The target is a probable transposase from bacteria.

Target sequence: MAYTNLRVHLIWSTKDRKQWFFDEFQEELSAYIGGVLRKRKHSLLAAGGVEDHIHLLVSIHPAQSISDCVRDIKSNSSVWVHEHLTNLKSFQWQTKYGAFSVSESSVDSVKAYVANQKEHHKKLTFKEEFMAILRKHGIQFDPRYVFE

Starting antibody Fv, numbered sequentially along each chain: VH: DVQLQESGPSLVKPSQTLSLTCSVTGDSITRRGWSWIRKFPGNRLEYMGYVAIDGSADYNPSLKSRISITRDTSKNQYYLDLNSVTTEDTATYYCANNFLEYWGQGTLVTVSA VL: DIVLTQSPATLSVTPGNSVSLSCRASQSIEKALHWYQQKSHESPRLLIKFAKFLHSGIPSRFSGSGSGTDFTLSINSVETEDFGMYFCQQSQEQPDTFGGGTKLEIK

Here is the predicted structure of the unmutated complex.
Amino acid sequence: MAYTNLRVHLIWSTKDRKQWFFDEFQEELSAYIGGVLRKRKHSLLAAGGVEDHIHLLVSIHPAQSISDCVRDIKSNSSVWVHEHLTNLKSFQWQTKYGAFSVSESSVDSVKAYVANQKEHHKKLTFKEEFMAILRKHGIQFDPRYVFE
Amino acid sequence: DVQLQESGPSLVKPSQTLSLTCSVTGDSITRRGWSWIRKFPGNRLEYMGYVAIDGSADYNPSLKSRISITRDTSKNQYYLDLNSVTTEDTATYYCANNFLEYWGQGTLVTVSA
Amino acid sequence: DIVLTQSPATLSVTPGNSVSLSCRASQSIEKALHWYQQKSHESPRLLIKFAKFLHSGIPSRFSGSGSGTDFTLSINSVETEDFGMYFCQQSQEQPDTFGGGTKLEIK
């Protein structure tokens, strides 16, 4: 038996940052994503987003890869959107994603940040937010390509 | 529209293997996970296990040594094998997707000598 | 395994009246609780997902509430087609488990 506390802040946008991810569906989709994660023995600690991107704080099961976790979320949530939102049959997530480790001391602040996405994005675009997170985590990036 | 249909024997003898097929139409079996559920006489439901999108399976511990759930992506079918059955395995067996939104019609399997 | 206890076992109601069905979990399942209806000789029919979300095609007289360990399915103004068995199911922790059911019958 292993005792682990592996927390990851996951972030990605809709394809081309299209304004598809409407507020009235976010709560139900987040619950669905929680179910997807639990089937793989992960757990969802917080979820949030606005019309063009999503944030998830996830506790990762140590036997599973982050890339598989993200793939499960994206594929299952895309199916959910197509079945439940009949006018969004063209919905797609972006291919790439951000994944950032979260220390125990940062968990509560990350939860609050994830839960308050509408307020943050009254003044801040996804691109601005994502680049700020990359800098905070010391990740080198080329602004011309980071959102492909 | 996703549709599921169970098929297999309605009568199985004790100690034999119960083998059921679920045929899925209206979606590719590789796009989501799929479950088997059974309902005993007396209205008790039991979740038996599932096969995930990647083909891996997870089983109810109460059945772990006897159960196998597999799939054939070329036929768009998935399967239940339950070994060493007893009369206590008499139940109506259902296939469903992992979130139990789409259910087959159910098939009664009686285990009797 | 997480045990789900449904009460009452049988609920008799006159059509037009409202009812509430209870499901209690042996440990917190957060909001990972789902409700199903099953009539004689039919497959289970998903009603409510994740404690409160109405499944597509389900009449709005059905609603769900609760979190943690205590959950309620409410039927406002019961109709004759609503009689049958009702089950709760949890998906918080594997294996998924079901409650023992509540039979809703005409008074």

All structures and binding effects described here come from computation rather than measurement.

The first step changes heavy serine 56 to threonine, in CDR-H2, and predicted binding is stronger. Both side chains hydrogen-bond to target Arg40, so the contacts do not explain the gain. The extra methyl group of threonine may help hold the hydroxyl in position. This variant becomes the current lead.

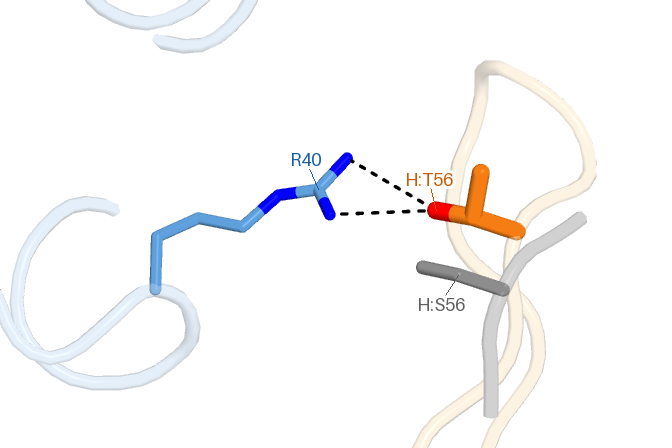
Heavy serine 56 (gray) to threonine (orange), with target Arg40 (blue). Here and below, any dashes link polar atoms that lie close in one sampled model; only those that persist from model to model count as bonds in the text.

Changing light aspartate 96 to threonine, in CDR-L3, makes predicted binding far weaker. The aspartate forms a salt bridge with target Lys39, which a neutral threonine cannot do. The variant cannot be placed reliably on the target, so blaming the lost charge pair is an inference. Light Asp96 stays.

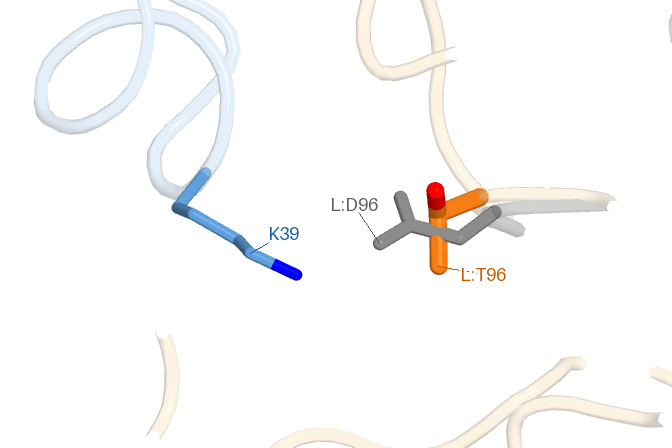
Light aspartate 96 to threonine, overlaid on the earlier design's pose, with target Lys39.

At the same position, the next step takes light aspartate 96 to glutamate. Predicted binding is again far weaker, and the substitution is dropped. The salt bridge to target Lys39 survives, but light Gln94 loses its hydrogen bond to that lysine's backbone, while heavy Asn98 gains a backbone hydrogen bond to the lysine. Charge alone seems insufficient: the additional methylene may disturb the fit around it.

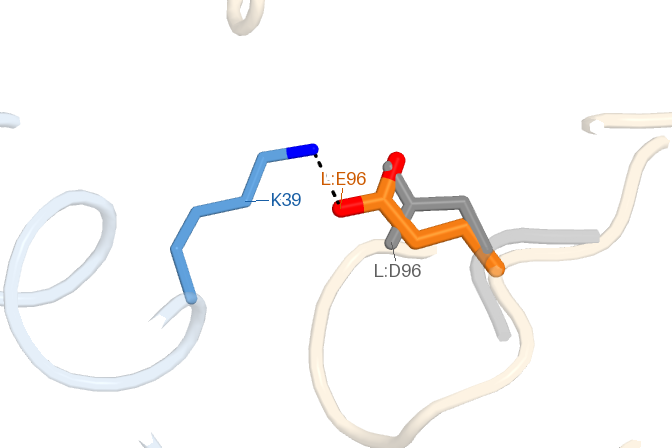
Light aspartate 96 to glutamate, with target Lys39.

In CDR-H3, heavy tyrosine 102 to arginine gives weaker predicted binding. The tyrosine lies against target Glu83 and hydrogen-bonds to it. Arginine could in principle pair with that carboxylate, but here it finds no lasting partner. A new contact between heavy Phe99 and target Lys39 apparently fails to compensate, and the tyrosine is retained.

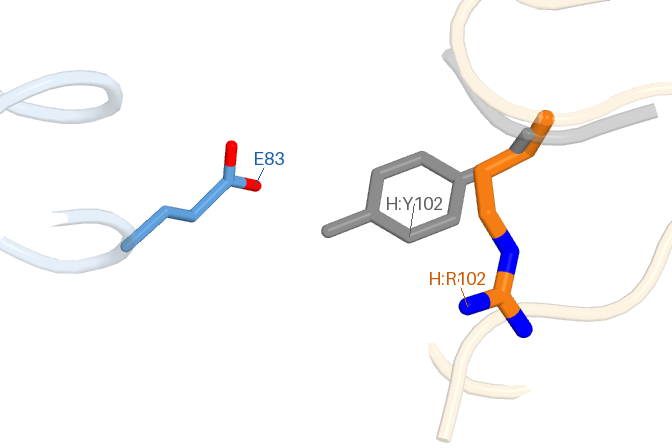
Heavy tyrosine 102 to arginine, with target Glu83.

Two substitutions come together next, heavy aspartate 54 to leucine in CDR-H2 and light phenylalanine 50 to methionine in CDR-L2. The pair is predicted to bind far more weakly and is discarded. In the current lead, the aspartate forms a salt bridge with target Arg40, and the phenylalanine rests on target Ala31 and Tyr32. No dependable bound arrangement emerges for the variant, and the cause could be the missing charge, the missing ring or both.

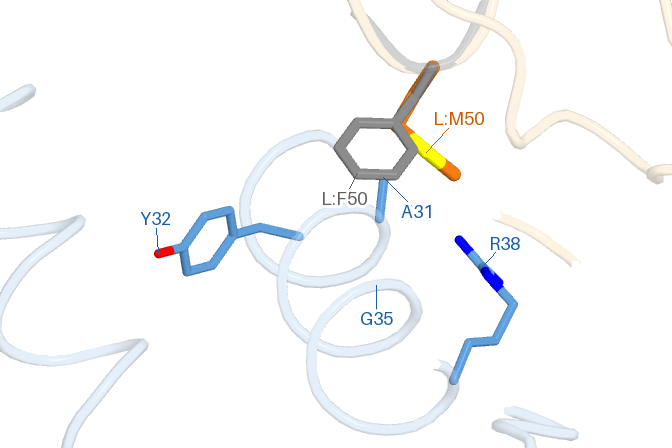
Light phenylalanine 50 to methionine, overlaid on the earlier design's pose, with target Ala31, Tyr32, Gly35 and Arg38.

With heavy phenylalanine 99 to methionine, in CDR-H3, predicted binding becomes stronger. The ring covers Tyr32, Gly35 and Val36 on a target helix, and methionine keeps the first two. The additions lie elsewhere: the backbone of heavy Arg31 hydrogen-bonds to target Ser75, heavy Ala52 meets target Arg40, and heavy Ile53 meets target Arg71. A flexible side chain may let the neighboring loops settle closer. Heavy Met99 is carried forward.

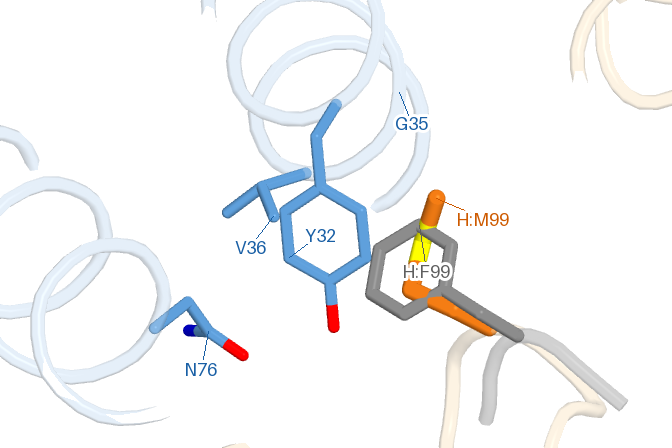
Heavy phenylalanine 99 to methionine, with target Tyr32, Gly35, Val36 and Asn76.

Heavy arginine 31 to isoleucine, in CDR-H1, leaves predicted binding about the same. Either residue leans on target Val79 and makes a backbone hydrogen bond to target Ser75. Neither interaction requires a positive charge, which probably explains the tolerance. The current lead keeps its arginine.

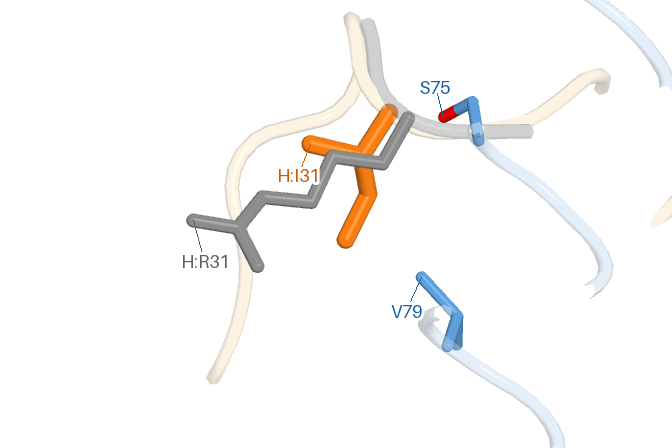
Heavy arginine 31 to isoleucine, with target Ser75 and Val79.

The following step combines heavy asparagine 98 to tryptophan, in CDR-H3, with light serine 91 to aspartate, in CDR-L3. Stronger predicted binding results, and both enter the current lead. Like the asparagine, the tryptophan hydrogen-bonds to target Asn76 and, through its backbone, to target Lys39. Its broad indole also fits against target Val36, Lys39, Arg40 and Asn76. The aspartate preserves a backbone hydrogen bond to target Arg38 and adds a salt bridge with it, while heavy Met99 gains contact with target Lys39. Added burial and charge pairing are both plausible causes, but their shares cannot be separated.

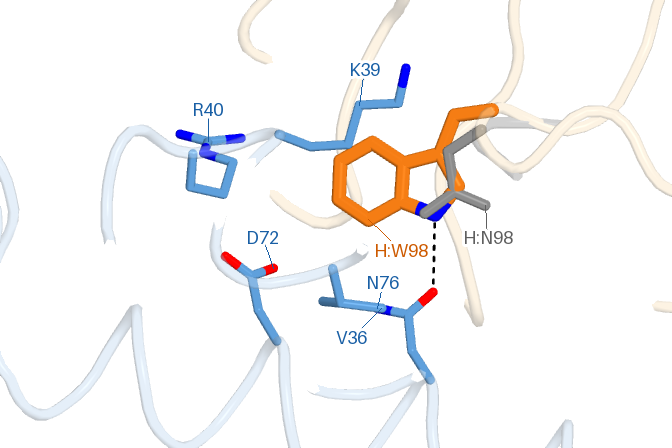
Heavy asparagine 98 to tryptophan, with target Val36, Lys39, Arg40, Asp72 and Asn76.

Heavy tyrosine 102 to arginine is then tried on this new background, and predicted binding is essentially unchanged. This time the arginine forms a salt bridge with target Glu83, plausibly making up for the tyrosine's hydrogen bond and ring contact. The cost of the substitution thus appears to depend on whether its surroundings let it reach a partner. The tyrosine remains.

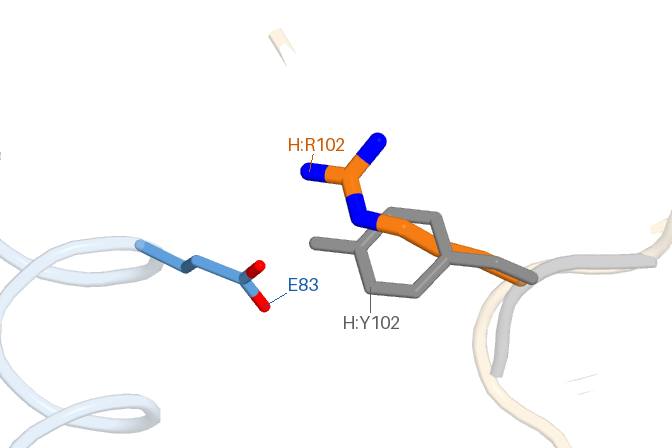
Heavy tyrosine 102 to arginine, with target Glu83.

Changing heavy threonine 56 to aspartate makes little difference to predicted binding. The hydrogen bond to target Arg40 becomes a salt bridge, but heavy Trp98 loses its backbone hydrogen bond to target Lys39. These effects may cancel, or Arg40, already paired with heavy Asp54, may gain little from another carboxylate. Threonine is kept.

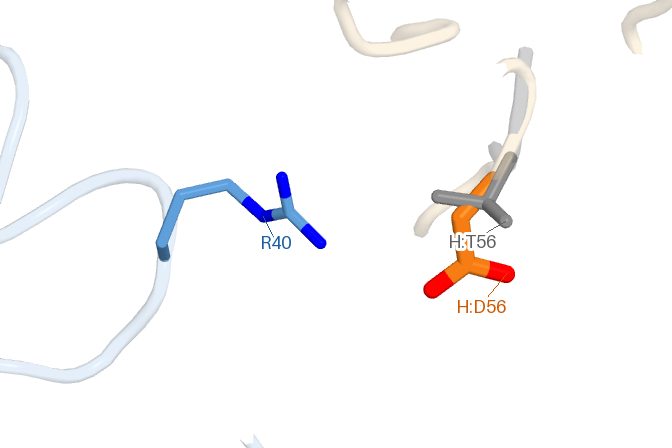
Heavy threonine 56 to aspartate, with target Arg40.

In CDR-H1, heavy glycine 33 to leucine weakens predicted binding. Glycine only grazes target Asn76, whereas leucine presses against target Lys39 and Arg40, and heavy Tyr50 gains a hydrogen bond to the latter. Heavy Trp98, however, trades its contact with target Arg40 and its backbone bond to Lys39 for contacts with target Tyr32 and Gly35. Heavy Arg31 also loses a hydrogen bond to target His82. The leucine seems to crowd the tryptophan out of a better position, and it is not adopted.

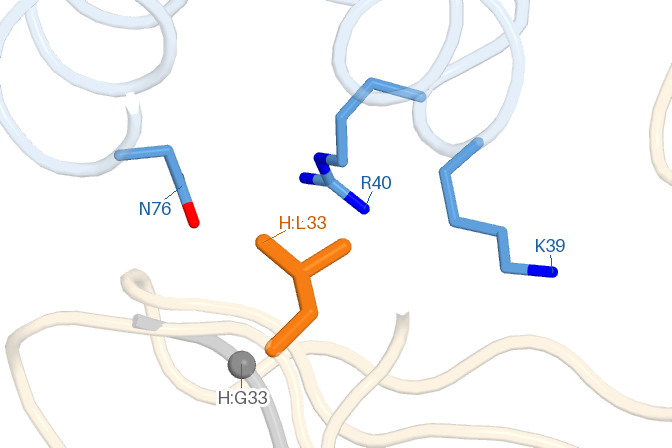
Heavy glycine 33 to leucine, with target Lys39, Arg40 and Asn76.

Another step pairs heavy glutamate 101 to tyrosine, in CDR-H3, with light glutamine 92 to aspartate, in CDR-L3. Predicted binding holds about level. The glutamate touches and hydrogen-bonds to target Tyr32 but sits near the like charge of target Glu83. Tyrosine removes that charge and contacts target Tyr32 and His84, though the hydrogen bond disappears, as does the contact of heavy Met99 with target Val36. Light residue 92 only skims target Arg38 in either form. Gains and losses may balance, and neither substitution is kept.

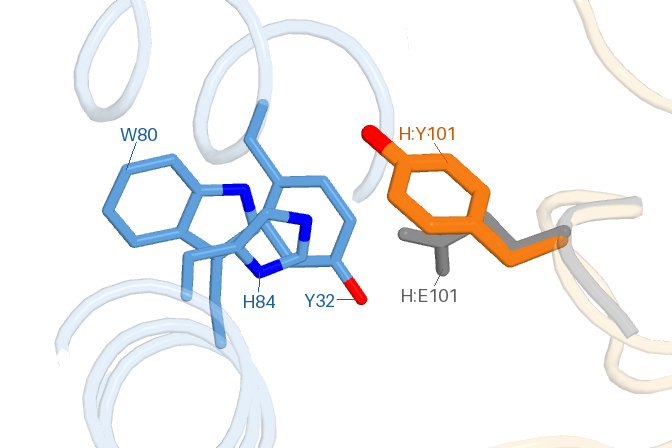
Heavy glutamate 101 to tyrosine, with target Tyr32, Trp80 and His84.

Light glutamine 92 to tryptophan brings no appreciable change in predicted binding. The indole lies against target Arg38, which the glutamine hardly reaches. Aromatic rings often pair well with arginine, so the contacts leave the lack of benefit unexplained. The current lead stands.

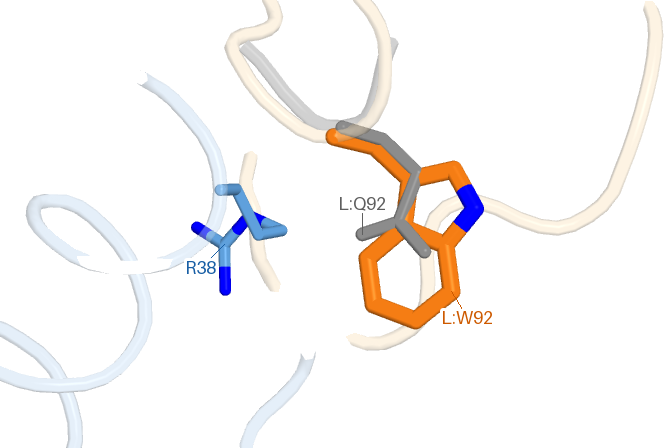
Light glutamine 92 to tryptophan, with target Arg38.

When heavy glycine 33 to serine accompanies light aspartate 96 to tyrosine, predicted binding is far weaker. The serine makes no persistent target contact, and the tyrosine replaces the salt bridge to target Lys39 with a marginal touch. Light Asp91 picks up a bridge to that lysine, but heavy Arg31 loses target Ser75, Val79 and His82. The result fits the earlier sensitivity of both positions, although neither substitution can be singled out. Both are rejected.

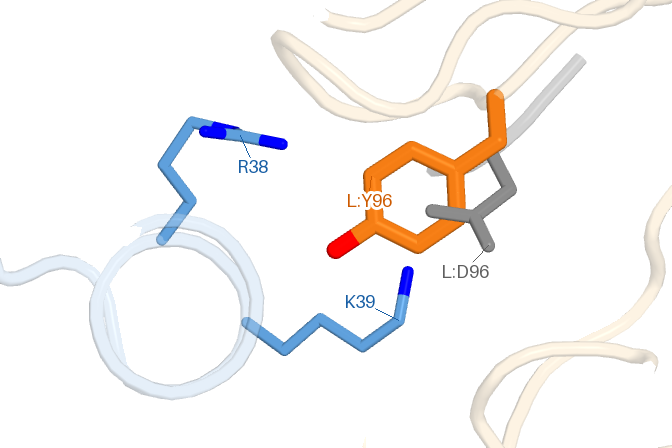
Light aspartate 96 to tyrosine, with target Arg38 and Lys39.

The best design overall carries heavy Thr56, Trp98 and Met99 together with light Asp91, and its predicted binding is far stronger than that of the starting antibody.

Final sequence: VH: DVQLQESGPSLVKPSQTLSLTCSVTGDSITRRGWSWIRKFPGNRLEYMGYVAIDGTADYNPSLKSRISITRDTSKNQYYLDLNSVTTEDTATYYCANWMLEYWGQGTLVTVSA VL: DIVLTQSPATLSVTPGNSVSLSCRASQSIEKALHWYQQKSHESPRLLIKFAKFLHSGIPSRFSGSGSGTDFTLSINSVETEDFGMYFCQQDQEQPDTFGGGTKLEIK

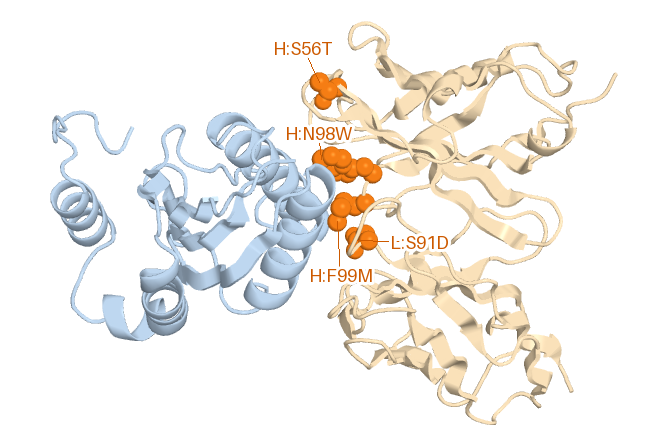
The whole final complex, with the target pale blue, the binder pale orange and the side chains that differ from the start as orange spheres.

Against this target, the predictions favor a binder that surrounds the basic run of Arg38, Lys39 and Arg40 with well-placed carboxylates, supplied respectively by light Asp91, light Asp96 and heavy Asp54. Light 96 appears especially demanding, since even glutamate cannot stand in for aspartate. At heavy 56, threonine or aspartate serves as a further polar partner for target Arg40.

Beside these charges, the favored design covers the target helix from Tyr32 to Arg40 with a flexible methionine at heavy 99 and a broad tryptophan at heavy 98, the latter assessed only alongside light Asp91. Heavy 102 does best with a side chain that actually reaches target Glu83, while heavy 31 and light 92 tolerate the replacements tried. The predictions argue against replacing light Asp96, adding bulk at heavy Gly33, or giving up heavy Asp54 and light Phe50 together.